The target was the addiction module toxin RelE from Candidatus Peregrinibacteria.

Target sequence: MPQLEFSRQFLKDVRKWRKSGQSMSLFNGFTGVIAHTWPPPKKYEPHILLGPFEGVWDVHLRQNWVLLLRFHAGIVRFLRMGTHADTILHLKHN

Starting antibody Fv, with heavy (HC) and light (LC) chains each numbered sequentially: VH: EVQLQQSGAELVRPGASVKLSCTASGFTIRNSVMHWVKQRPEQGLEWIGRINPRVDVTRYAPKFQDKATITADTSSNTAYLQLSSLTSEDTAVYYCTRSSVPNPGVMEYWGQGTTLTVSS VL: DIQMTQTTSSLSASLGDRVTISCRASQDINKNLNWYQQKPDGTVKLLIYYASRLQSGVPSRFSGSGSGTDYSLTISNLEQEDIATYFCQQSYDWHFTFGGGTKLEIK

Here is the predicted structure of the unmutated complex.
């Protein structure tokens, strides 16, 4: 069963998302699923990024609600959460 | 250059089925989300549905769930819209569109449209 | 489904004018709102995404704003080529919906 880790930046992203007034219910559902299953089910349209983001998974909770994850050695690490612009574009600079 | 080239105009009878095509150039539909949009002259734009070919996931607006079938053939770089049990309500222009997989809510490229006329 | 309302179905303006087109969502869509231009020949292109981000190749006289349920598209310094119908579209839900459109004419 995978273990879940949350990066410092991910926790900042969660606070930003909550300040916008958006519900966390879909995220809570997703964490419940992946606590017992990897890779994510197809309904989340998982996609492994290439190039500078090699090994990073892109998962969609809604059209523009993106999670960026890494899976290694039985650990799912949550890297980013937010819109496409707030997640994927920020990785290009780091 | 990115282009979406749609099949030509169709004239069909009520009760028939039709299959419209949309061939992409300048990008690979395997790495895209492809959408279909309907436009009747006095009813504006209606989103029909989309396909993510890489994971073979389709999504439909409830109104089109039993009317439309969206498929993709990645070897020919072509998306398809099949409409069944045609009625006069299906007379419209149909657009195919493309969005990126990471940003699927943004339909950045549009085809030229295909006119479908359903007439007895 | 999320209903998108453009209460103004058509408007006329003069070259050089500044016009604003409004769009209201039936619920909070968290800036997941796009604007499209449809020319009289049927050609459609994306203008604005995420409420306020300008698509590449779109003139800077187009701008978008809004949050929550209320959004607007502003066209400054109107040009002849801006004769078109403008549609808003929400991308918050998996099932997209469009506003009814606002037809812009130059008088």
């Amino acid at each position: 069963m995978p273990q879940l880790e949350f990066s410092r930046q991910f926790l900042k992203d969660v606070r930003k998302w909550r300040k916008s007034g958006q519900s966390m219910s879909l995220f809570n559902g997703f964490t419940g699923v992946i606590a017992h299953t990897w890779p994510p089910p197809k309904k989340y349209e998982p996609h492994i990024l290439l190039g500078p983001f090699e090994g990073v998974w892109d998962v969609h909770l809604r059209q523009n609600w993106v999670l960026l994850l890494r899976f290694h050695a039985g650990i799912v690490r949550f890297l980013r959460m937010g819109t496409h612009a707030d997640t994927i574009l920020h990785l290009k600079h780091n | 250059e990115v282009q979406l080239q749609q099949s030509g105009a169709e004239l069909v009878r009520p009760g028939a089925s039709v299959k419209l095509s949309c061939t992409a150039s300048g990008f690979t539909i395997r790495n895209s989300v492809m959408h279909w949009v309907k436009q009747r002259p006095e009813q504006g734009l209606e989103w029909i549905g989309r396909i993510n070919p890489r994971v073979d996931v389709t999504r439909y607006a409830p109104k089109f769930q039993d009317k439309a079938t969206i498929t993709a053939d990645t070897s020919s770089n072509t998306a398809y819209l099949q409409l069944s049990s045609l009625t006069s309500e299906d007379t419209a222009v149909y657009y195919c569109t493309r969005s990126s997989v990471p940003n699927p809510g943004v339909m950045e490229y549009w085809g030229q449209g295909t006119t479908l006329t359903v007439s007895s | 489904d999320i209903q998108m309302t453009q209460t103004t179905s058509s408007l006329s303006a003069s070259l050089g004018d500044r016009v604003t087109i409004s769009c209201r969502a039936s619920q909070d869509i968290n800036k997941n709102l796009n604007w499209y231009q449809q020319k009289p020949d049927g050609t459609v292109k994306l203008l604005i995404y995420y409420a306020s981000r300008l698509q590449s190749g779109v003139p800077s006289r187009f701008s978008g704003s809004g949050s929550g349920t209320d959004y607007s598209l502003t066209i400054s310094n109107l040009e002849q080529e801006d004769i078109a119908t403008y549609f808003c579209q929400q991308s918050y839900d998996w099932h997209f919906t469009f506003g009814g459109g606002t037809k812009l004419e130059i008088k």

None of these binders was made or assayed, so every structure and outcome here is a computed prediction.

## LC Tyr50 and Trp94

The first variant, LC Tyr50→Gly + LC Trp94→Tyr, ranked far worse than the starting design. LC Tyr50 had only grazed the target's Asn64 and Ala85, whereas LC Trp94 had packed against Arg62 and Gln63 and hydrogen-bonded to Gln63 through its backbone. The variant could not be placed reliably on the target. Shrinking the tryptophan may have removed useful packing, but glycine also took away a whole ring, and the two effects could not be separated.

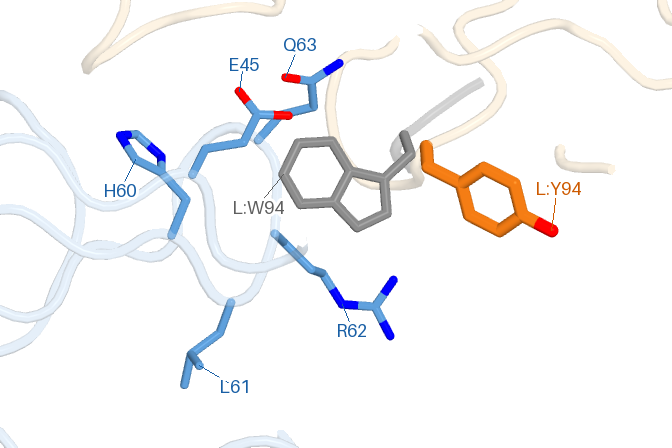
LC Trp94→Tyr, laid onto the earlier pose near Arg62 and Gln63, with the old side chain in gray, the new one in orange and target residues in blue. In every panel, a dashed line is a polar contact in that particular model; the discussion ignores those that don't recur across predictions.

## HC Val55

HC Val55→Gln was predicted to impair binding. The valine, in CDR-H2, had rested against Glu45 in a target loop, and with glutamine no dependable pose emerged. A compact, nonpolar side chain probably suited this spot better than a longer, flexible, polar one.

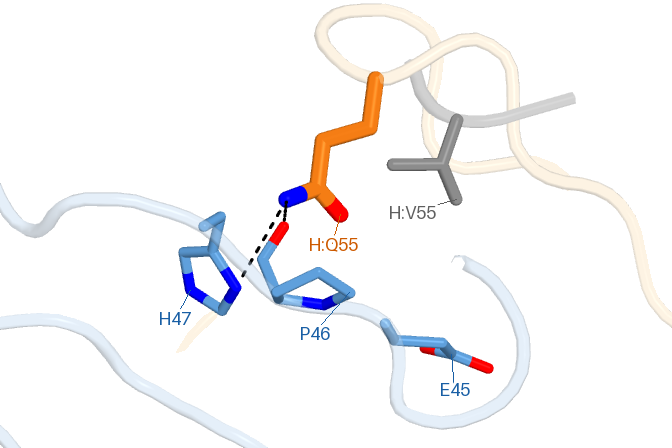
HC Val55→Gln beside the target's Glu45, Pro46 and His47.

## LC Tyr50

With LC Tyr50→His, the modelled interface was essentially unchanged. The tyrosine in CDR-L2 had brushed the target's Asn64 and Ala85, and histidine still brushed Asn64. A smaller aromatic ring seemed an adequate substitute, but it offered no gain, and the starting sequence remained the working design.

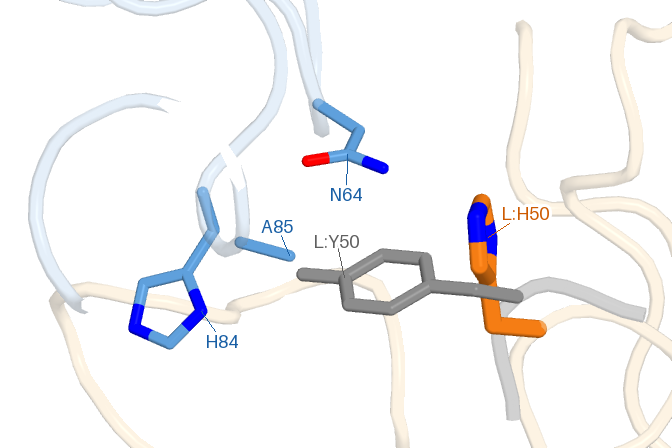
LC Tyr50→His near the target's Asn64, His84 and Ala85.

## HC Arg50 and LC Tyr50

The pair HC Arg50→Lys + LC Tyr50→His ranked worse. HC Arg50 had formed a salt bridge with the target's Glu45 and a hydrogen bond with Gln63, while the variant's pose was uncertain. Since the histidine had been harmless alone, suspicion fell on the lysine. It kept the positive charge but lacked arginine's broad guanidinium group, which can engage neighboring partners at once.

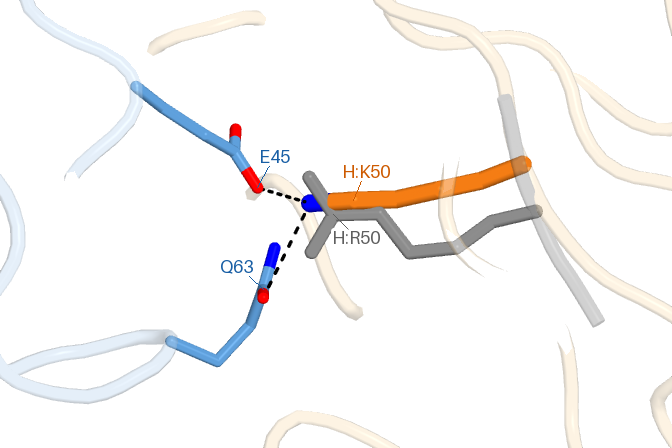
HC Arg50→Lys with the target's Glu45 and Gln63.

## HC Arg50

The modelled interface deteriorated sharply with HC Arg50→Gln. No trustworthy pose remained to compare with the arginine's links to Glu45 and Gln63 on the target. Glutamine can donate hydrogen bonds, but it is shorter and cannot form a salt bridge. Together with the lysine variant, this suggested that both the charge and the shape of arginine mattered.

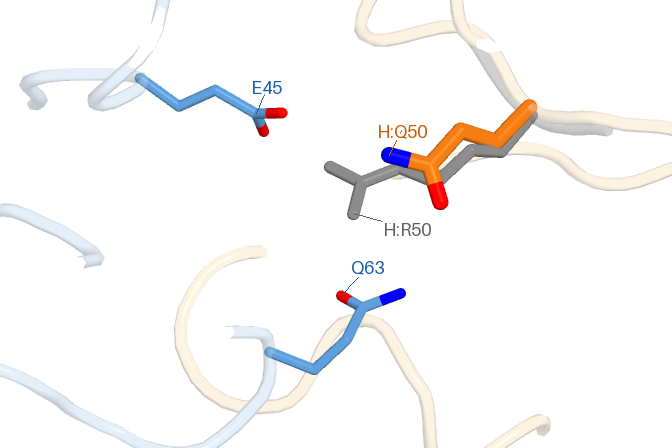
HC Arg50→Gln, laid onto the earlier pose beside the target's Glu45 and Gln63.

## LC Tyr50 again

LC Tyr50→Lys was predicted to impair binding severely. The tyrosine's faint contacts with the target's Asn64 and Ala85 could hardly explain so large a drop, and the variant had no reliable pose to inspect. Given that histidine had been tolerated, this position may have needed a ring, or may have been unable to accommodate a flexible positive side chain.

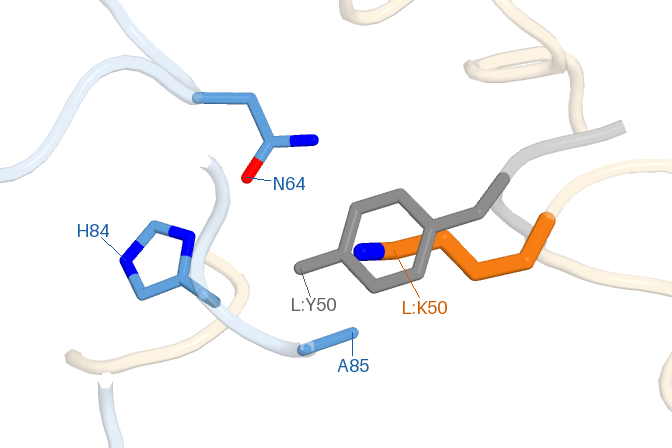
LC Tyr50→Lys near the target's Asn64, His84 and Ala85.

## LC Asp28

LC Asp28→Ser ranked about level with the working design. The aspartate in CDR-L1 had just reached the target's Gln22, and serine made no lasting contact. Neither the charge nor this marginal touch appeared to contribute much, and the swap was not kept.

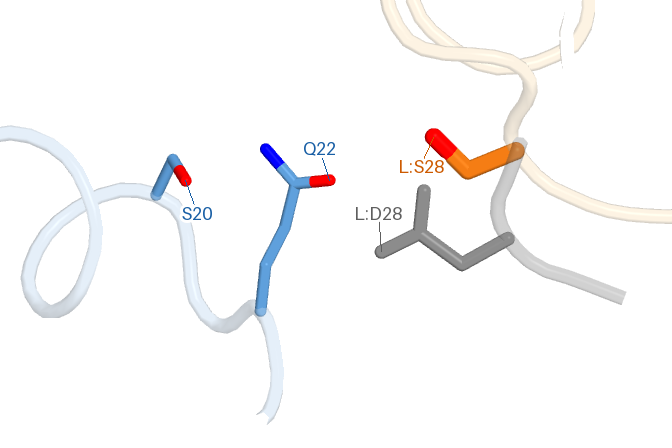
LC Asp28→Ser near the target's Ser20 and Gln22.

## LC Asn32 and Tyr92

Combining LC Asn32→Arg + LC Tyr92→Asp made the modelled interface deteriorate badly. LC Asn32 had hydrogen-bonded to the target's Asn64, and LC Tyr92 had hydrogen-bonded to Gln22 while lying against Arg62. The variant found no convincing pose. Arginine may have been too long for the asparagine's place, and aspartate gave up aromatic packing, but this variant could not apportion the blame.

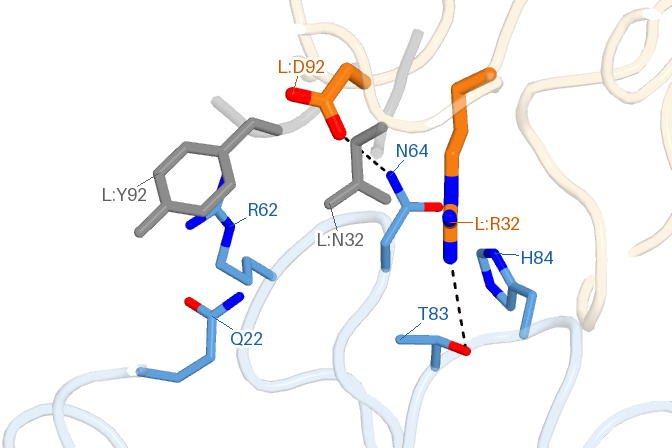
LC Asn32→Arg + LC Tyr92→Asp among the target's Gln22, Arg62 and Asn64.

## HC Pro104

HC Pro104→Ser was predicted to improve binding, and it entered the working design. The proline in CDR-H3 had packed against the target's His60, whereas serine made a backbone hydrogen bond to Gln63. Replacing proline frees a backbone NH and loosens the loop, which may have let it settle differently.

There were losses too: the backbone hydrogen bonds from HC Pro102 to His60 and from LC Trp94 to Gln63 disappeared, as did the packing of HC Asn103 on His84. The contacts alone therefore did not fully explain the gain.

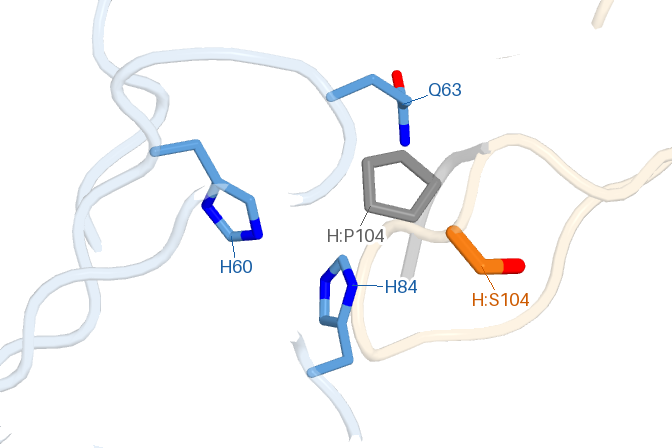
HC Pro104→Ser with the target's His60, Gln63 and His84.

## HC Val101 and Asn103

The modelled interface improved with HC Val101→Lys + HC Asn103→Asp, and both swaps were carried forward. At HC position 101, neither the valine in the working design nor the new lysine held a steady contact. HC Asn103 had only skimmed the target's His84, but aspartate hydrogen-bonded to Gln63 and packed against Asn64 and His84. Elsewhere, HC Arg54 gained a hydrogen bond to His47, and HC Ser104 lost its backbone bond to Gln63.

A carboxylate is a good acceptor for the amide groups on this target loop, which made the aspartate a plausible contributor. Neither swap was tried alone, however, so the credit stayed with the pair.

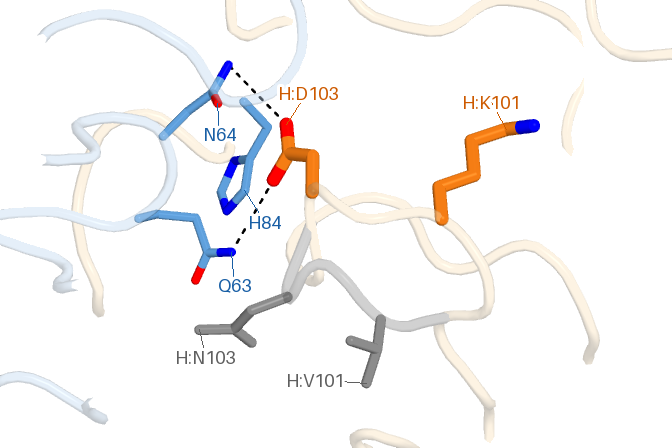
HC Val101→Lys + HC Asn103→Asp near the target's Gln63, Asn64 and His84, with the old binder laid onto the new pose.

## HC Arg54 and LC Ser91

HC Arg54→Leu + LC Ser91→Trp ranked much worse than the working design. Leucine preserved the arginine's packing on the target's His47 but could not keep its hydrogen bond. Tryptophan packed against Gln63 and Asn64, which serine had scarcely reached, and HC Ser104 regained its backbone bond to Gln63. The added contact was evidently not enough. The lost polar link, a bulky ring crowding a polar loop, or both could have been responsible.

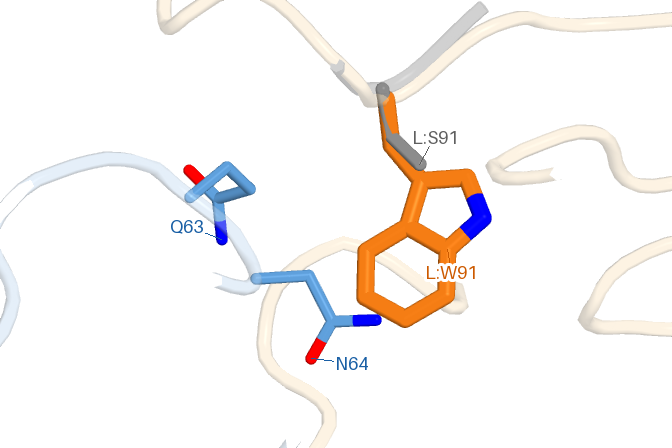
LC Ser91→Trp against the target's Gln63 and Asn64.

## LC Phe96

LC Phe96→Asn ranked better and joined the working design. The phenylalanine in CDR-L3 had simply packed on the target's Gln63, while asparagine hydrogen-bonded to it. The surrounding loop also engaged more closely: LC Ser91 and LC Asp93 gained backbone hydrogen bonds to Gln63, and LC Trp94 gained a hydrogen bond to the backbone of Leu61. A hydrogen bond between HC Ser104 and Gln63 was lost.

A small amide probably suited the glutamine better than a nonpolar ring did, both by supplying a partner and by leaving room for the binder's backbone to approach.

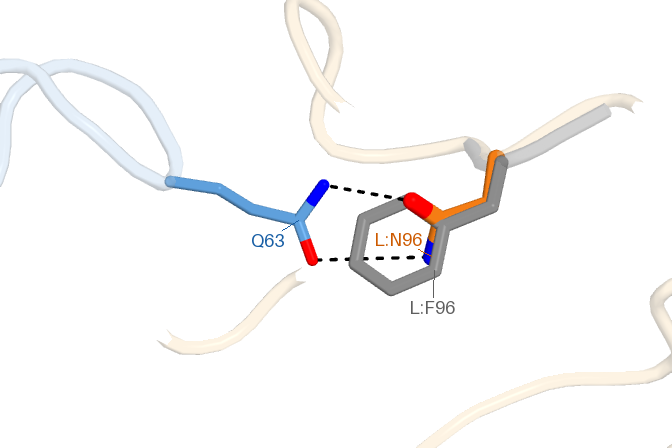
LC Phe96→Asn beside the target's Gln63.

## LC Trp94

Predicted binding was greatly impaired by LC Trp94→Gln. In the working design, the tryptophan had spread across the target's Glu45 and the stretch from His60 to Gln63, with a hydrogen bond to the Leu61 backbone. Glutamine held no steady contact at all.

New hydrogen bonds from the HC Gly105 backbone to Gln63 and from LC Asn30 to Gln22 did not compensate, and LC Asp28 and LC Tyr50 lost their contacts with Gln22 and Thr83, respectively. The broad indole ring seemed to be an anchor, a reading consistent with the earlier variant that carried tyrosine here.

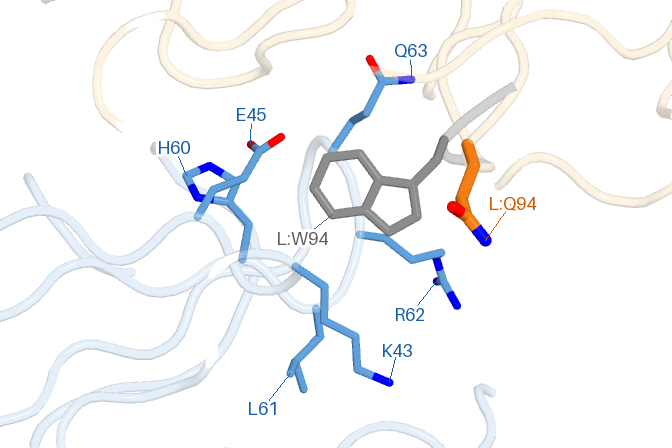
LC Trp94→Gln with the target's Glu45, His60, Leu61, Arg62 and Gln63.

## HC Ser104

The reversal HC Ser104→Pro left predicted binding about where it was. By now the serine only grazed the target's Gln63. Proline packed on His84 instead, while LC Trp94 lost its packing and hydrogen bond with Leu61. Serine's earlier advantage thus seemed to depend on its surroundings, which had since changed in CDR-H3 and CDR-L3. The working design kept serine.

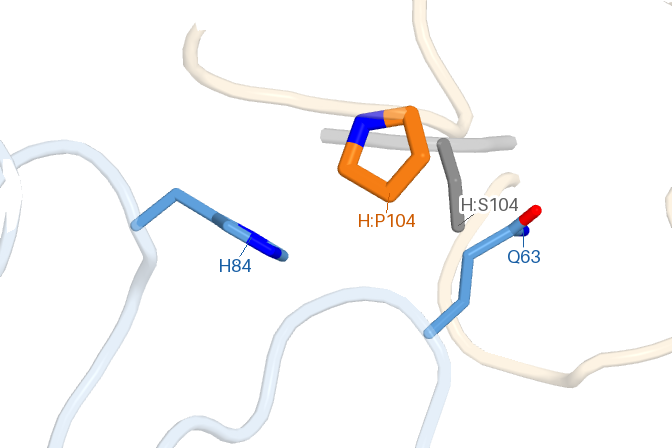
HC Ser104→Pro near the target's Gln63 and His84.

## HC Ser99

HC Ser99→Pro made no appreciable difference to the ranking. Neither residue, near the start of CDR-H3, kept in contact with the target. The loop apparently tolerated a stiffer backbone here without benefiting from it, and the swap was left out.

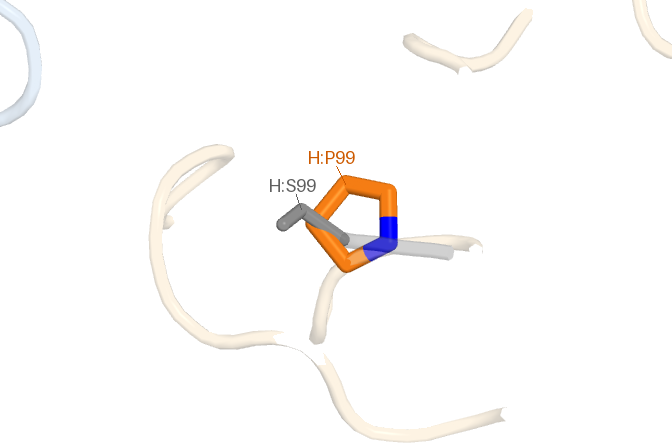
HC Ser99→Pro, with no target residue close enough to draw.

## HC Ser104 and LC Tyr92

For HC Ser104→Pro + LC Tyr92→Asp, the modelled interface neither improved nor deteriorated, so the working design stood. Proline again exchanged a faint touch on the target's Gln63 for packing on His84. LC Tyr92 had packed on Arg62 and hydrogen-bonded to it. Aspartate instead formed a salt bridge with Arg62 and used its backbone to hydrogen-bond to Arg62 and Gln63. LC Asp93 also gained a salt bridge to Arg62, while LC Trp94 lost its bond to Leu61.

Charge pairing seemed to substitute for aromatic packing without surpassing it. This also cast suspicion on LC Asn32→Arg in the earlier pair containing this aspartate, although the background had changed in between.

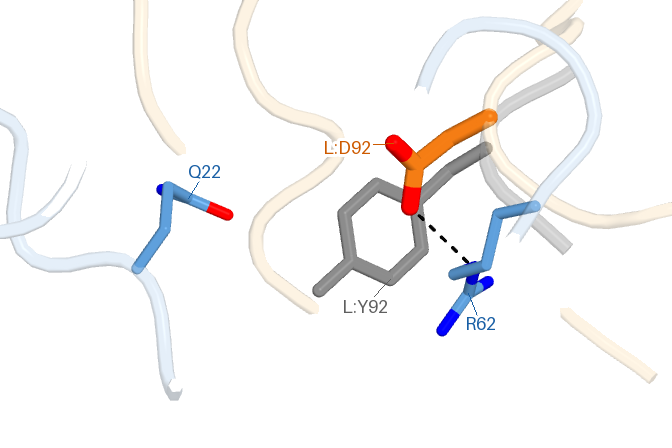
LC Tyr92→Asp beside the target's Gln22 and Arg62.

## HC Pro53

HC Pro53→Val ranked much the same as the working design and was not adopted. Although its CDR-H2 neighbors touched the target, neither proline nor valine made a lasting contact, which probably explained the indifference.

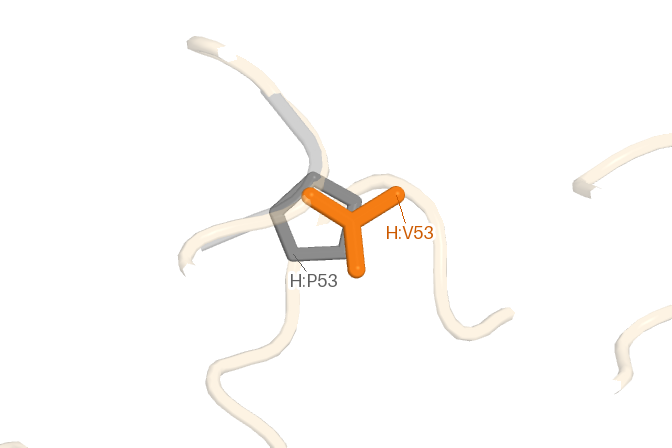
HC Pro53→Val, with no target residue near enough to show.

## The overall best design

The best design carried HC Val101→Lys + HC Asn103→Asp + HC Pro104→Ser + LC Phe96→Asn. It ranked far better than the start, and its interface was predicted with confidence.

Final sequence: VH: EVQLQQSGAELVRPGASVKLSCTASGFTIRNSVMHWVKQRPEQGLEWIGRINPRVDVTRYAPKFQDKATITADTSSNTAYLQLSSLTSEDTAVYYCTRSSKPDSGVMEYWGQGTTLTVSS VL: DIQMTQTTSSLSASLGDRVTISCRASQDINKNLNWYQQKPDGTVKLLIYYASRLQSGVPSRFSGSGSGTDYSLTISNLEQEDIATYFCQQSYDWHNTFGGGTKLEIK

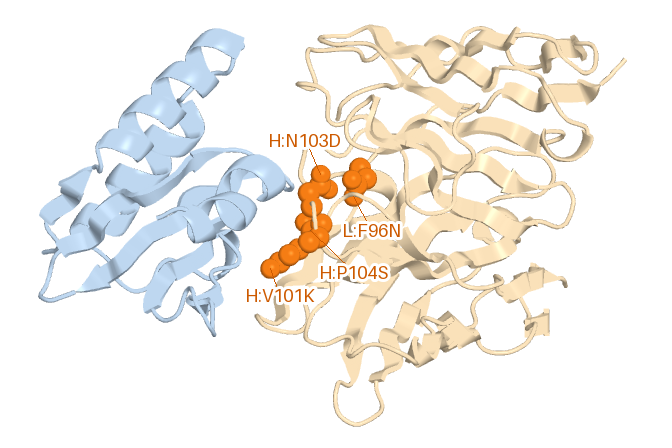
The whole final complex, with the target in pale blue, the binder in pale orange and the side chains that differ from the start as orange spheres.

## What the predictions favored

Around the target's Glu45, the predictions favored positive and polar partners. HC Arg50 and HC Arg59 supplied salt bridges, HC Asn52 supplied a hydrogen bond, and compact HC Val55 packed alongside. Arginine was preferred at HC position 50, where it also reached Gln63.

At the target's Gln63 and Asn64, they favored small hydrogen-bonding groups: LC Asn96, LC Asn32, the CDR-L3 backbone and HC Asp103, which arrived together with HC Lys101. The neighboring strand from His60 to Arg62 was best covered by the large ring of LC Trp94, while Arg62 accepted either tyrosine or, in the later background, aspartate at LC position 92.

The swaps to avoid, on these predictions, were those that removed the arginine at HC position 50 or the tryptophan at LC position 94, or that put glutamine at HC position 55 or lysine at LC position 50. Large side chains at LC positions 32 and 91 were also suspect, though they were tried only in pairs. Single swaps at HC positions 53 and 99, which made no steady contact with the target, offered no predicted gain.